# Nanobody replacements at a methyltransferase interface

The target was a bacterial CmcI family methyltransferase.

Target sequence: MSLFQKLRLFRYNYIKNRNLTDIAISNGCDKWGAHFYTPHYESHFESLRNEKIILLEIGIGGYSNINYGGASLRMWKEFFKKGKIYGIDIYDKSKLDEKRIKTFQGSQVDNYFLEKVLKTSGCPDIIIDDGSHINEHIIESFKLLFPKLKNGGIYVVEDVQTSYWPDYGGDSENLDNPDTAINFFKSLVHSLNYQELLIEEYQPTYYDQNIISIQFYHNLIFIYKGSNDEPSNMVINNRILNK

Starting nanobody, numbered sequentially along the chain: EVQLQASGGGLVQAGGSLRLSCAASGRTDNLIRMAWFRQAPGKEREFVTAIGRSGKPLSYTDSVKGRFTISRDNAKNTVYLEMNSLKPEDTAVYYCATTDIFILPGKTEEEFFNYWGQGTQVTVSS

The predicted pose of the binder on its target:
């Protein structure tokens, strides 16, 4: 085997075996380096890597510069080799469109706009909020989009530190402030266990019925959608009954 | 596509008061911080104060603390600057500015603000 053949085989094996962190670095994506999100993303997404998934990401980057942004979209395209990657941003990023990447201009809290995006994309397997990081936008986008996520899908919220920053509607003085994104998602922990509630005439919420797990990491939250219907051992219809 | 209209400037005697307004229009829902800057004749533009989406004042430059108050009216997309006990040194063009760029708390540099109003003149005579 010649030296050139050995070098080509080495490069082929390196590219074929790349992890998400290496893919982020090569695409200039800040999900590694400025942040440390890629190991968590890989842990949750590796089983989907070879599937024909639909991913929708809020936030494309580059702000008003039409030639900048899209690093994370290209990272996801490379990681999900069969995936279709969709991005939304308040700025026009249509110059970043390429094979398996399509962008849309609009607000993450405009339901009419989001419905049009979903008509084109189909039902997402993965939704990532890397958008404005404004607390009321994070909460509202989740309310609008989580019901549209495919059953078994994953909803991700990035950069949760803004829950503590008044600029973004957050609060560091009252950590129990119910208007913050962190407290909204913390409250969904009770949805996981709703069948254990001893509340007269309790009506399960959509989130009670459709959230099956939540993972909190530093500034990053994963919410899994699925049928939350495993029965309680002791509580039936939110009351203790004689078995 | 964000437009800021500053108003309320004028001529006032030392010790007097003025109220400045900054009305935002266009694509305002993603704005995170509203700020006032001022530029005195022959000087560089300087930060005065800012307010976040929570409605809490974020900071005031030292020379205006206790005399100036920033507030906002969410229904009108308008930010106000109440200026009391005015001094000749407060004479400047006052600019409102805002941003939808992701910024860290406490950052007041002009580079973090991507939308600017035309300014309104405040003149304080002795």
């Amino acid at each position: 085997m010649s030296l050139f053949q050995k070098l080509r085989l080495f490069r082929y094996n390196y590219i074929k075996n790349r992890n998400l962190t290496d893919i982020a670095i090569s695409n200039g994506c800040d999900k590694w380096g400025a942040h440390f999100y890629t190991p968590h993303y890989e842990s949750h997404f590796e089983s989907l890597r070879n599937e024909k998934i639909i991913l929708l990401e809020i936030g494309i980057g580059g702000y008003s510069n039409i030639n900048y942004g899209g690093a994370s979209l290209r990272m996801w395209k490379e990681f999900f080799k069969k995936g279709k990657i969709y991005g939304i941003d308040i700025y026009d990023k249509s110059k970043l469109d390429e094979k398996r990447i399509k962008t849309f201009q609009g607000s993450q809290v405009d339901n009419y706009f989001l419905e049009k995006v979903l008509k084109t994309s189909g039902c997402p397997d993965i939704i990532i909020d890397d958008g404005s990081h404004i607390n009321e936008h994070i909460i509202e986008s989740f309310k609008l989009l989580f019901p549209k996520l495919k059953n078994g899908g994953i909803y991700v919220v990035e950069d949760v530190q803004t829950s503590y920053w008044p600029d973004y509607g957050g609060d560091s003085e009252n950590l129990d402030n119910p208007d913050t994104a962190i407290n909204f998602f913390k409250s969904l922990v009770h949805s996981l266990n709703y069948q254990e509630l001893l509340i007269e005439e309790y009506q399960p919420t959509y989130y009670d019925q459709n959230i099956i797990s939540i993972q909190f990491y530093h500034n990053l939250i994963f919410i899994y959608k699925g049928s939350n219907d495993e029965p309680s051992n002791m509580v039936i219809n939110n009351r203790i009954l004689n078995k | 596509e964000v437009q800021l209209q500053a108003s309320g400037g004028g001529l006032v005697q030392a010790g007097g008061s003025l109220r400045l307004s900054c009305a935002a229009s266009g694509r305002t829902d993603n704005l995170i911080r509203m700020a006032w800057f001022r530029q005195a004749p022959g000087k560089e533009r300087e930060f005065v104060t800012a307010i976040g989406r929570s409605g809490k004042p974020l900071s005031y430059t030292d020379s205006v603390k206790g005399r100036f108050t920033i507030s906002r009216d969410n229904a009108k997309n308008t930010v106000y600057l109440e200026m009391n006990s005015l001094k000749p040194e407060d004479t400047a063009v006052y600019y409102c500015a805002t941003t939808d760029i992701f910024i860290l708390p406490g950052k007041t540099e002009e580079e973090f603000f991507n939308y600017w109003g035309q300014g309104t003149q405040v003149t304080v005579s002795s």

All structures and outcomes here were computed, not measured.

## The CDR loops around target Asp167 and Tyr168

The first variant was D29Q/R33N/R53L/P105F. Binder Arg33 and Arg53 had formed salt bridges with target Asp167 and Glu136, while Asp29 and Pro105 had touched target His137 and Trp165. The variant was predicted to leave the binder less able to bind. Asn33 hydrogen-bonded to target Asp167 and Leu53 still lay against target Ile134 and Tyr168, but both salt bridges disappeared, a combined loss that may explain the decline.

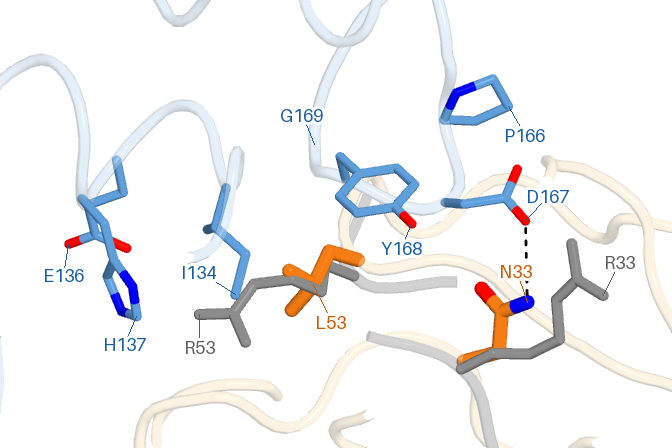
R53L and R33N near target Glu136 and Asp167, with old side chains gray, new ones orange and target residues blue. Each close-up shows one of several predicted models, with close polar atoms joined by dashes; only those that persist from model to model count as bonds in the text.

R53S/F102L replaced binder Arg53 along with Phe102, which had nestled among target His133, Thr162, Trp165 and Tyr168. In silico, affinity fell sharply. Ser53 hydrogen-bonded to the target backbone but gave up arginine's packing, and Leu102 kept its packing only with target Tyr168. The smaller side chains probably covered too little surface.

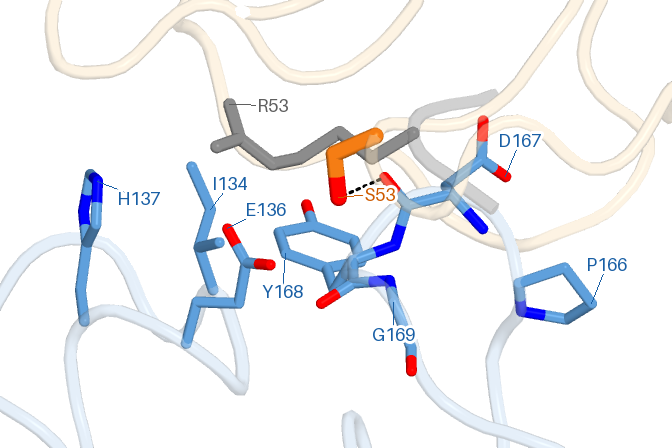
R53S near target Asp167, Tyr168 and Gly169.

G52Y/I103Y changed binder Gly52, which had grazed target Pro166 and Asp167, and Ile103, whose backbone had hydrogen-bonded to target Tyr168. Here predicted binding dropped greatly. No reliable bound structure emerged, although crowding at the former glycine was a plausible cause.

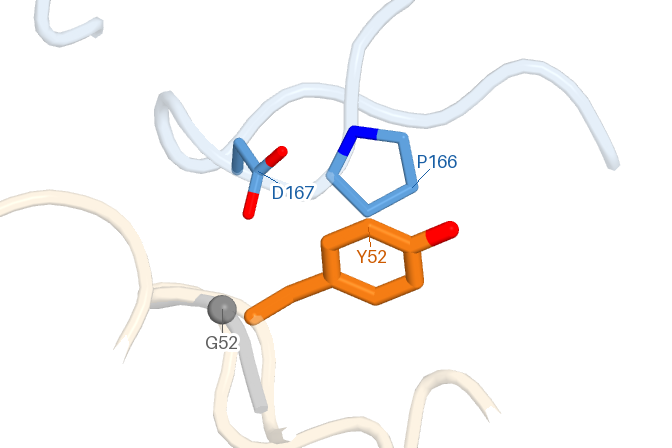
G52Y beside target Pro166 and Asp167.

R33E/R53F/S54Y/F102K altered the binder's two salt-bridging arginines, its closely packed Phe102, and Ser54, which had rested on target Pro166. The variant was expected to be far less able to bind and could not be placed with confidence. Glutamate may have repelled target Asp167, and lysine may have fitted poorly among the target's aromatic rings.

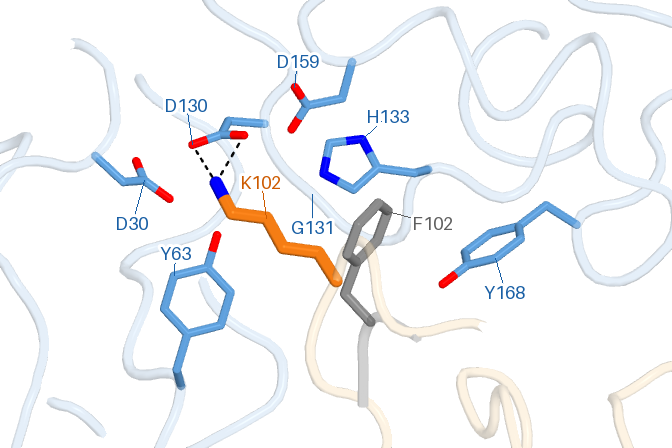
F102K near target Tyr63, His133 and Tyr168.

N30R/R53E replaced binder Asn30, which had touched target Ile90, and reversed the charge facing target Glu136. Computed affinity was lower. Arg30 reached target Ser132 as well as Ile90, but Glu53 brought a negative charge close to target Glu136, suggesting repulsion.

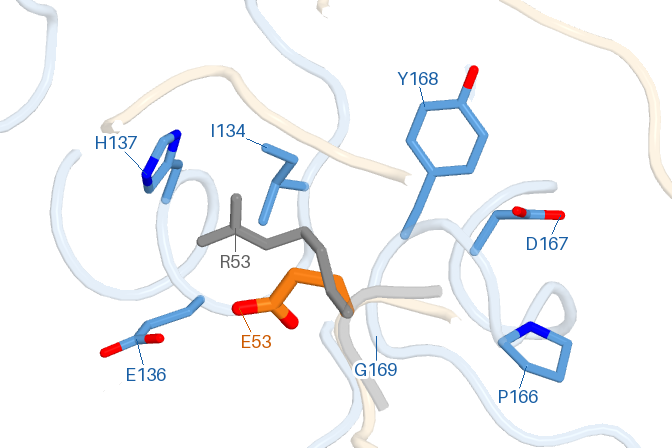
R53E near target Ile134, Glu136 and Tyr168.

D29S/I101D/I103R/N114A changed binder residues that had contacted target His137, Tyr63, Tyr168 and, faintly, Tyr91, respectively. Here the replacements greatly lowered predicted binding. The modelled complex was too uncertain for contacts to explain why.

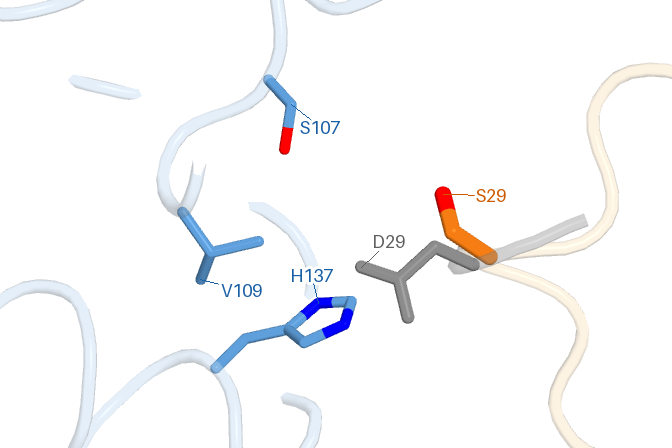
D29S near target Ser107 and His137.

R33K/R53H/K56R/I103V replaced the binder's salt-bridge partners for target Asp167, Glu136 and Glu173, and shortened Ile103 beside target Tyr168. The variant was predicted to be better able to bind and replaced the starting nanobody as the best design so far. Lys33 kept the bridge to target Asp167 and added packing, Arg56 paired with target Asp171, and Val103 preserved the backbone hydrogen bond. His53 lay against target Ile134, Glu136 and Tyr168 without a salt bridge, so that bridge appeared dispensable. No single replacement could be credited.

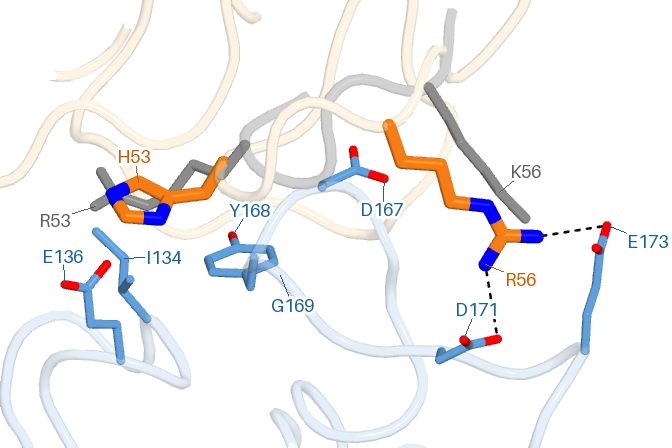
R53H and K56R near target Glu136, Asp171 and Glu173.

On this background, K33L/H53V/L58M/Y115D changed three binder residues lining target Pro166 to Tyr168, plus Tyr115, which had hydrogen-bonded to target Tyr91. In silico, affinity fell steeply, and the binder's position became uncertain. Removing the positive charge beside target Asp167 may have contributed.

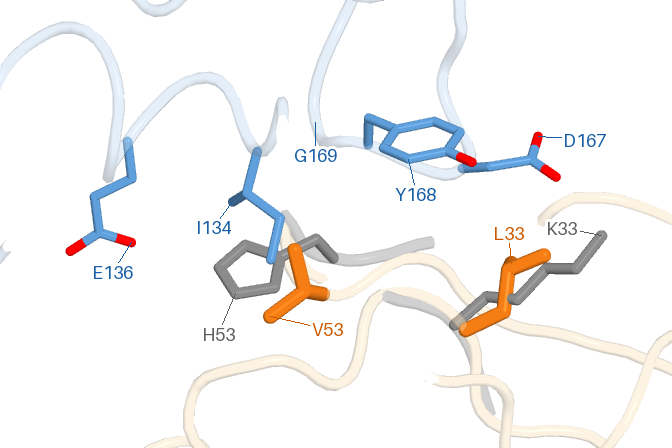
H53V and K33L, laid onto the earlier design's pose, near target Ile134, Asp167 and Tyr168.

## CDR1 and CDR3 around target Tyr63, Tyr91 and His137

I101E/Y115F replaced binder Ile101, which had leaned on target Tyr63, and removed the hydroxyl bonded to target Tyr91. Here predicted binding rose, and both replacements were carried forward. Glu101 still lay against target Tyr63, while Phe115 only brushed target Tyr91 and binder Asp100 regained packing on that ring. The hydroxyl seemed unnecessary, but the contacts did not clearly explain the gain.

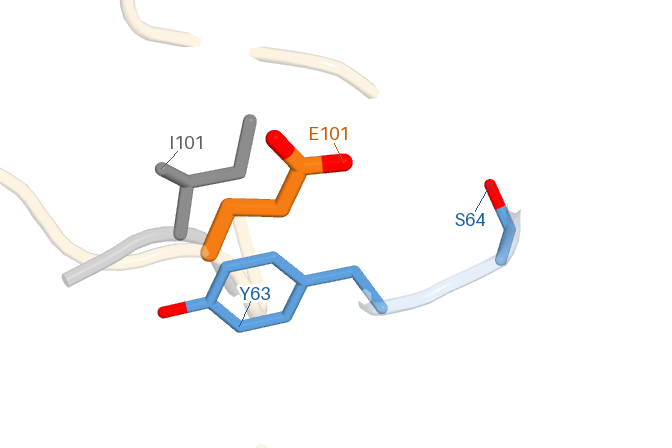
I101E beside target Tyr63 and Ser64.

D29H/E101L/V103L/P105I changed binder Asp29, now hydrogen-bonded to target Ser107 and His137, and CDR3 residues touching target Tyr63, Tyr168 and Trp165. The variant was predicted to leave the binder much less able to bind. Without a dependable structure, the cause remained unresolved.

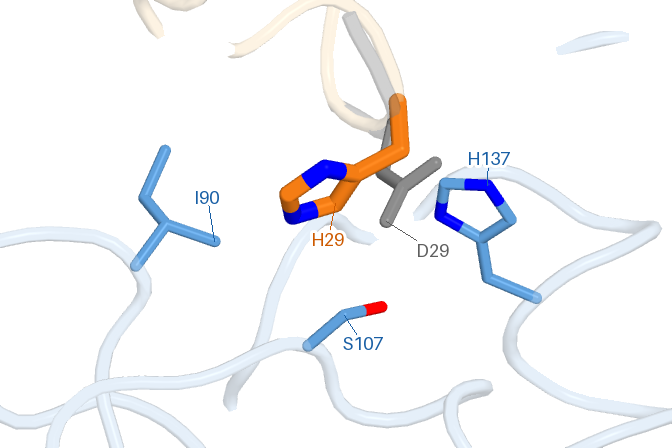
D29H near target Ile90, Ser107 and His137.

D29Q/G52K/D100Y/F102W enlarged binder residues that had adjoined target His137, Asp167, Tyr91 and Trp165, respectively. Computed affinity was far lower, and no convincing arrangement of the complex emerged. The added bulk may have kept the loops from seating.

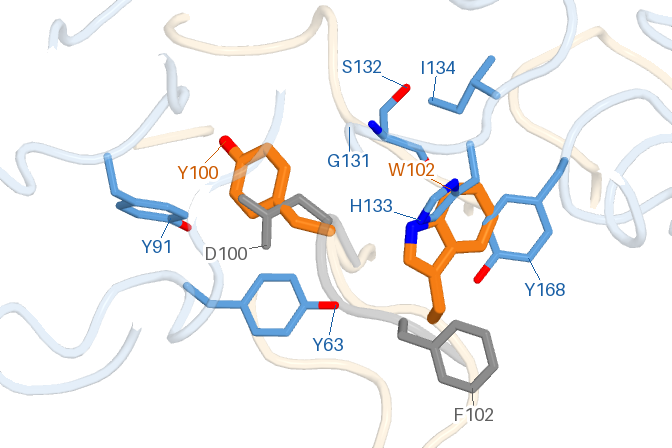
F102W and D100Y, laid onto the earlier design's pose, near target Tyr63, Tyr91 and His133.

D29R/K33H/S54L/G106Y replaced binder Asp29 beside target Ser107, Ser54 near target Gly169, and Lys33 and Gly106, both bonded to target Asp167. Here modelled binding fell markedly. Leu54 and Tyr106 added packing, but Arg29 lost contact with target Ser107, and His33 offered target Asp167 a hydrogen bond in place of a salt bridge. Histidine, mostly uncharged at neutral pH, was probably a poor substitute for lysine.

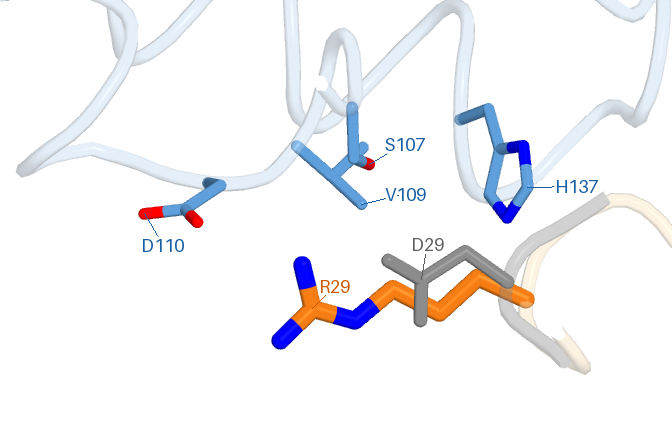
D29R near target Ser107, Asp110 and His137.

R27V/L31V/G52S/D100L changed binder Arg27 and Asp100, which had hydrogen-bonded to the target's Ile90 backbone and Tyr91, plus Leu31 and Gly52, which had made only glancing contact. The variant was expected to be far less able to bind. Both hydrogen bonds vanished, Ser52 pressed on target Asp167, and binder His53 lost its backbone bond there and its packing with target Tyr168. Disturbance of CDR2 and a looser hold on target Tyr91 were both plausible causes.

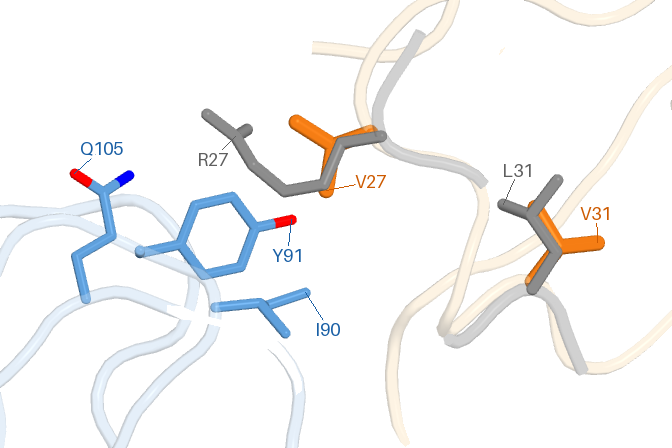
R27V and L31V with target Ile90 and Tyr91.

I32L/D100Y replaced binder Ile32, which had fitted against target Ile134, Asp167 and Tyr168, and Asp100, the partner of target Tyr91. In silico, affinity dropped sharply, with no trustworthy placement of the binder. Either the altered branching or the loss of aspartate's hydrogen bond could have been responsible.

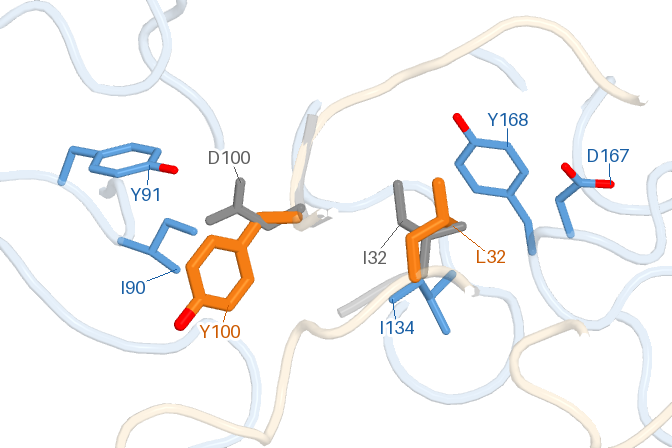
I32L and D100Y near target Tyr91, Ile134 and Tyr168.

## CDR3 against target Trp165 and Tyr168

D29S/F102Y changed binder Asp29, bonded to target Ser107 and His137, and Phe102, which had rested on target Trp165. Here predicted binding held about steady, and the best design so far was retained. Ser29 kept only the backbone bond to target His137, while Tyr102 added packing with target Tyr168. The effects may have been small or may have cancelled.

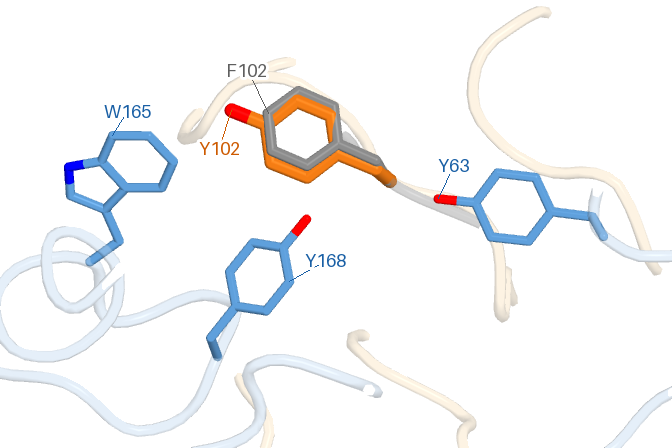
F102Y among target Tyr63, Trp165 and Tyr168.

R27L/F102Y/L104G/T108V combined that tyrosine with replacements of binder Arg27, bonded to target Ile90, Leu104, which had skimmed target Asp167, and Thr108, which had lacked a consistent contact. The variant was predicted to be better able to bind, and all four replacements were kept. Leu27 settled against target Tyr91, and Tyr102 packed with target His133, Trp165 and Tyr168 while hydrogen-bonding to target Gln161. Gly104 and Val108 made little or no contact. The new bond may have helped, but it was absent from D29S/F102Y, so tyrosine alone could not be credited.

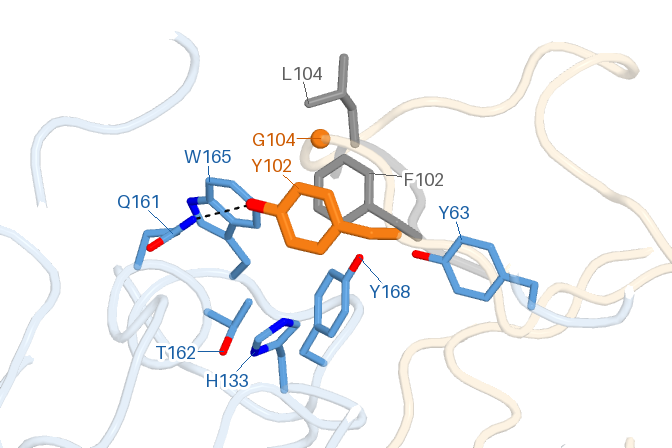
F102Y and L104G near target His133, Gln161, Trp165 and Tyr168.

## The whole interface

The best design overall carried R27L/R33K/R53H/K56R/I101E/F102Y/I103V/L104G/T108V/Y115F. It was predicted to bind far better than the starting nanobody, through a confidently modelled interface.

Final sequence: EVQLQASGGGLVQAGGSLRLSCAASGLTDNLIKMAWFRQAPGKEREFVTAIGHSGRPLSYTDSVKGRFTISRDNAKNTVYLEMNSLKPEDTAVYYCATTDEYVGPGKVEEEFFNFWGQGTQVTVSS

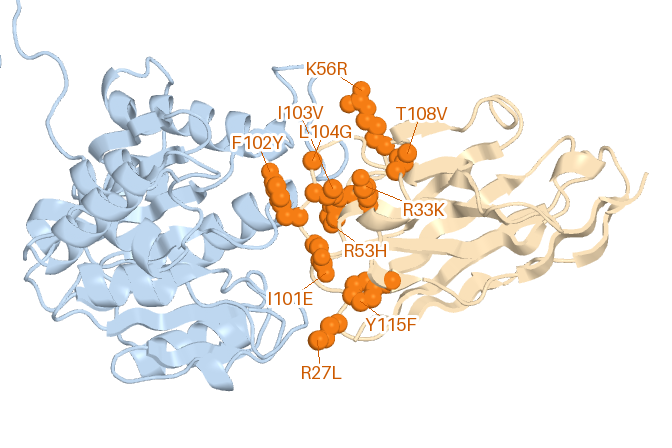
The final complex, with the target pale blue, the binder pale orange and side chains that differ from the start as orange spheres.

Because replacements came in groups, preferences at single positions remained inferences. The predictions favored positive side chains at binder positions 33 and 56, facing target Asp167, Asp171 and Glu173. They also favored phenylalanine or tyrosine at binder position 102, among the target's aromatic rings, and histidine or arginine at 53, covering target Ile134 and Tyr168 together with binder Ile32. Every improved design kept Gly52, the hydrogen bond from Asp100 to target Tyr91, and isoleucine or valine at 103, whose backbone bonded to target Tyr168.

The predictions disfavored variants that removed the binder's positive charge at 33, added a side chain at 52, placed an acid opposite target Glu136, exchanged Asp100 for leucine or tyrosine, or put leucine, lysine or tryptophan at 102.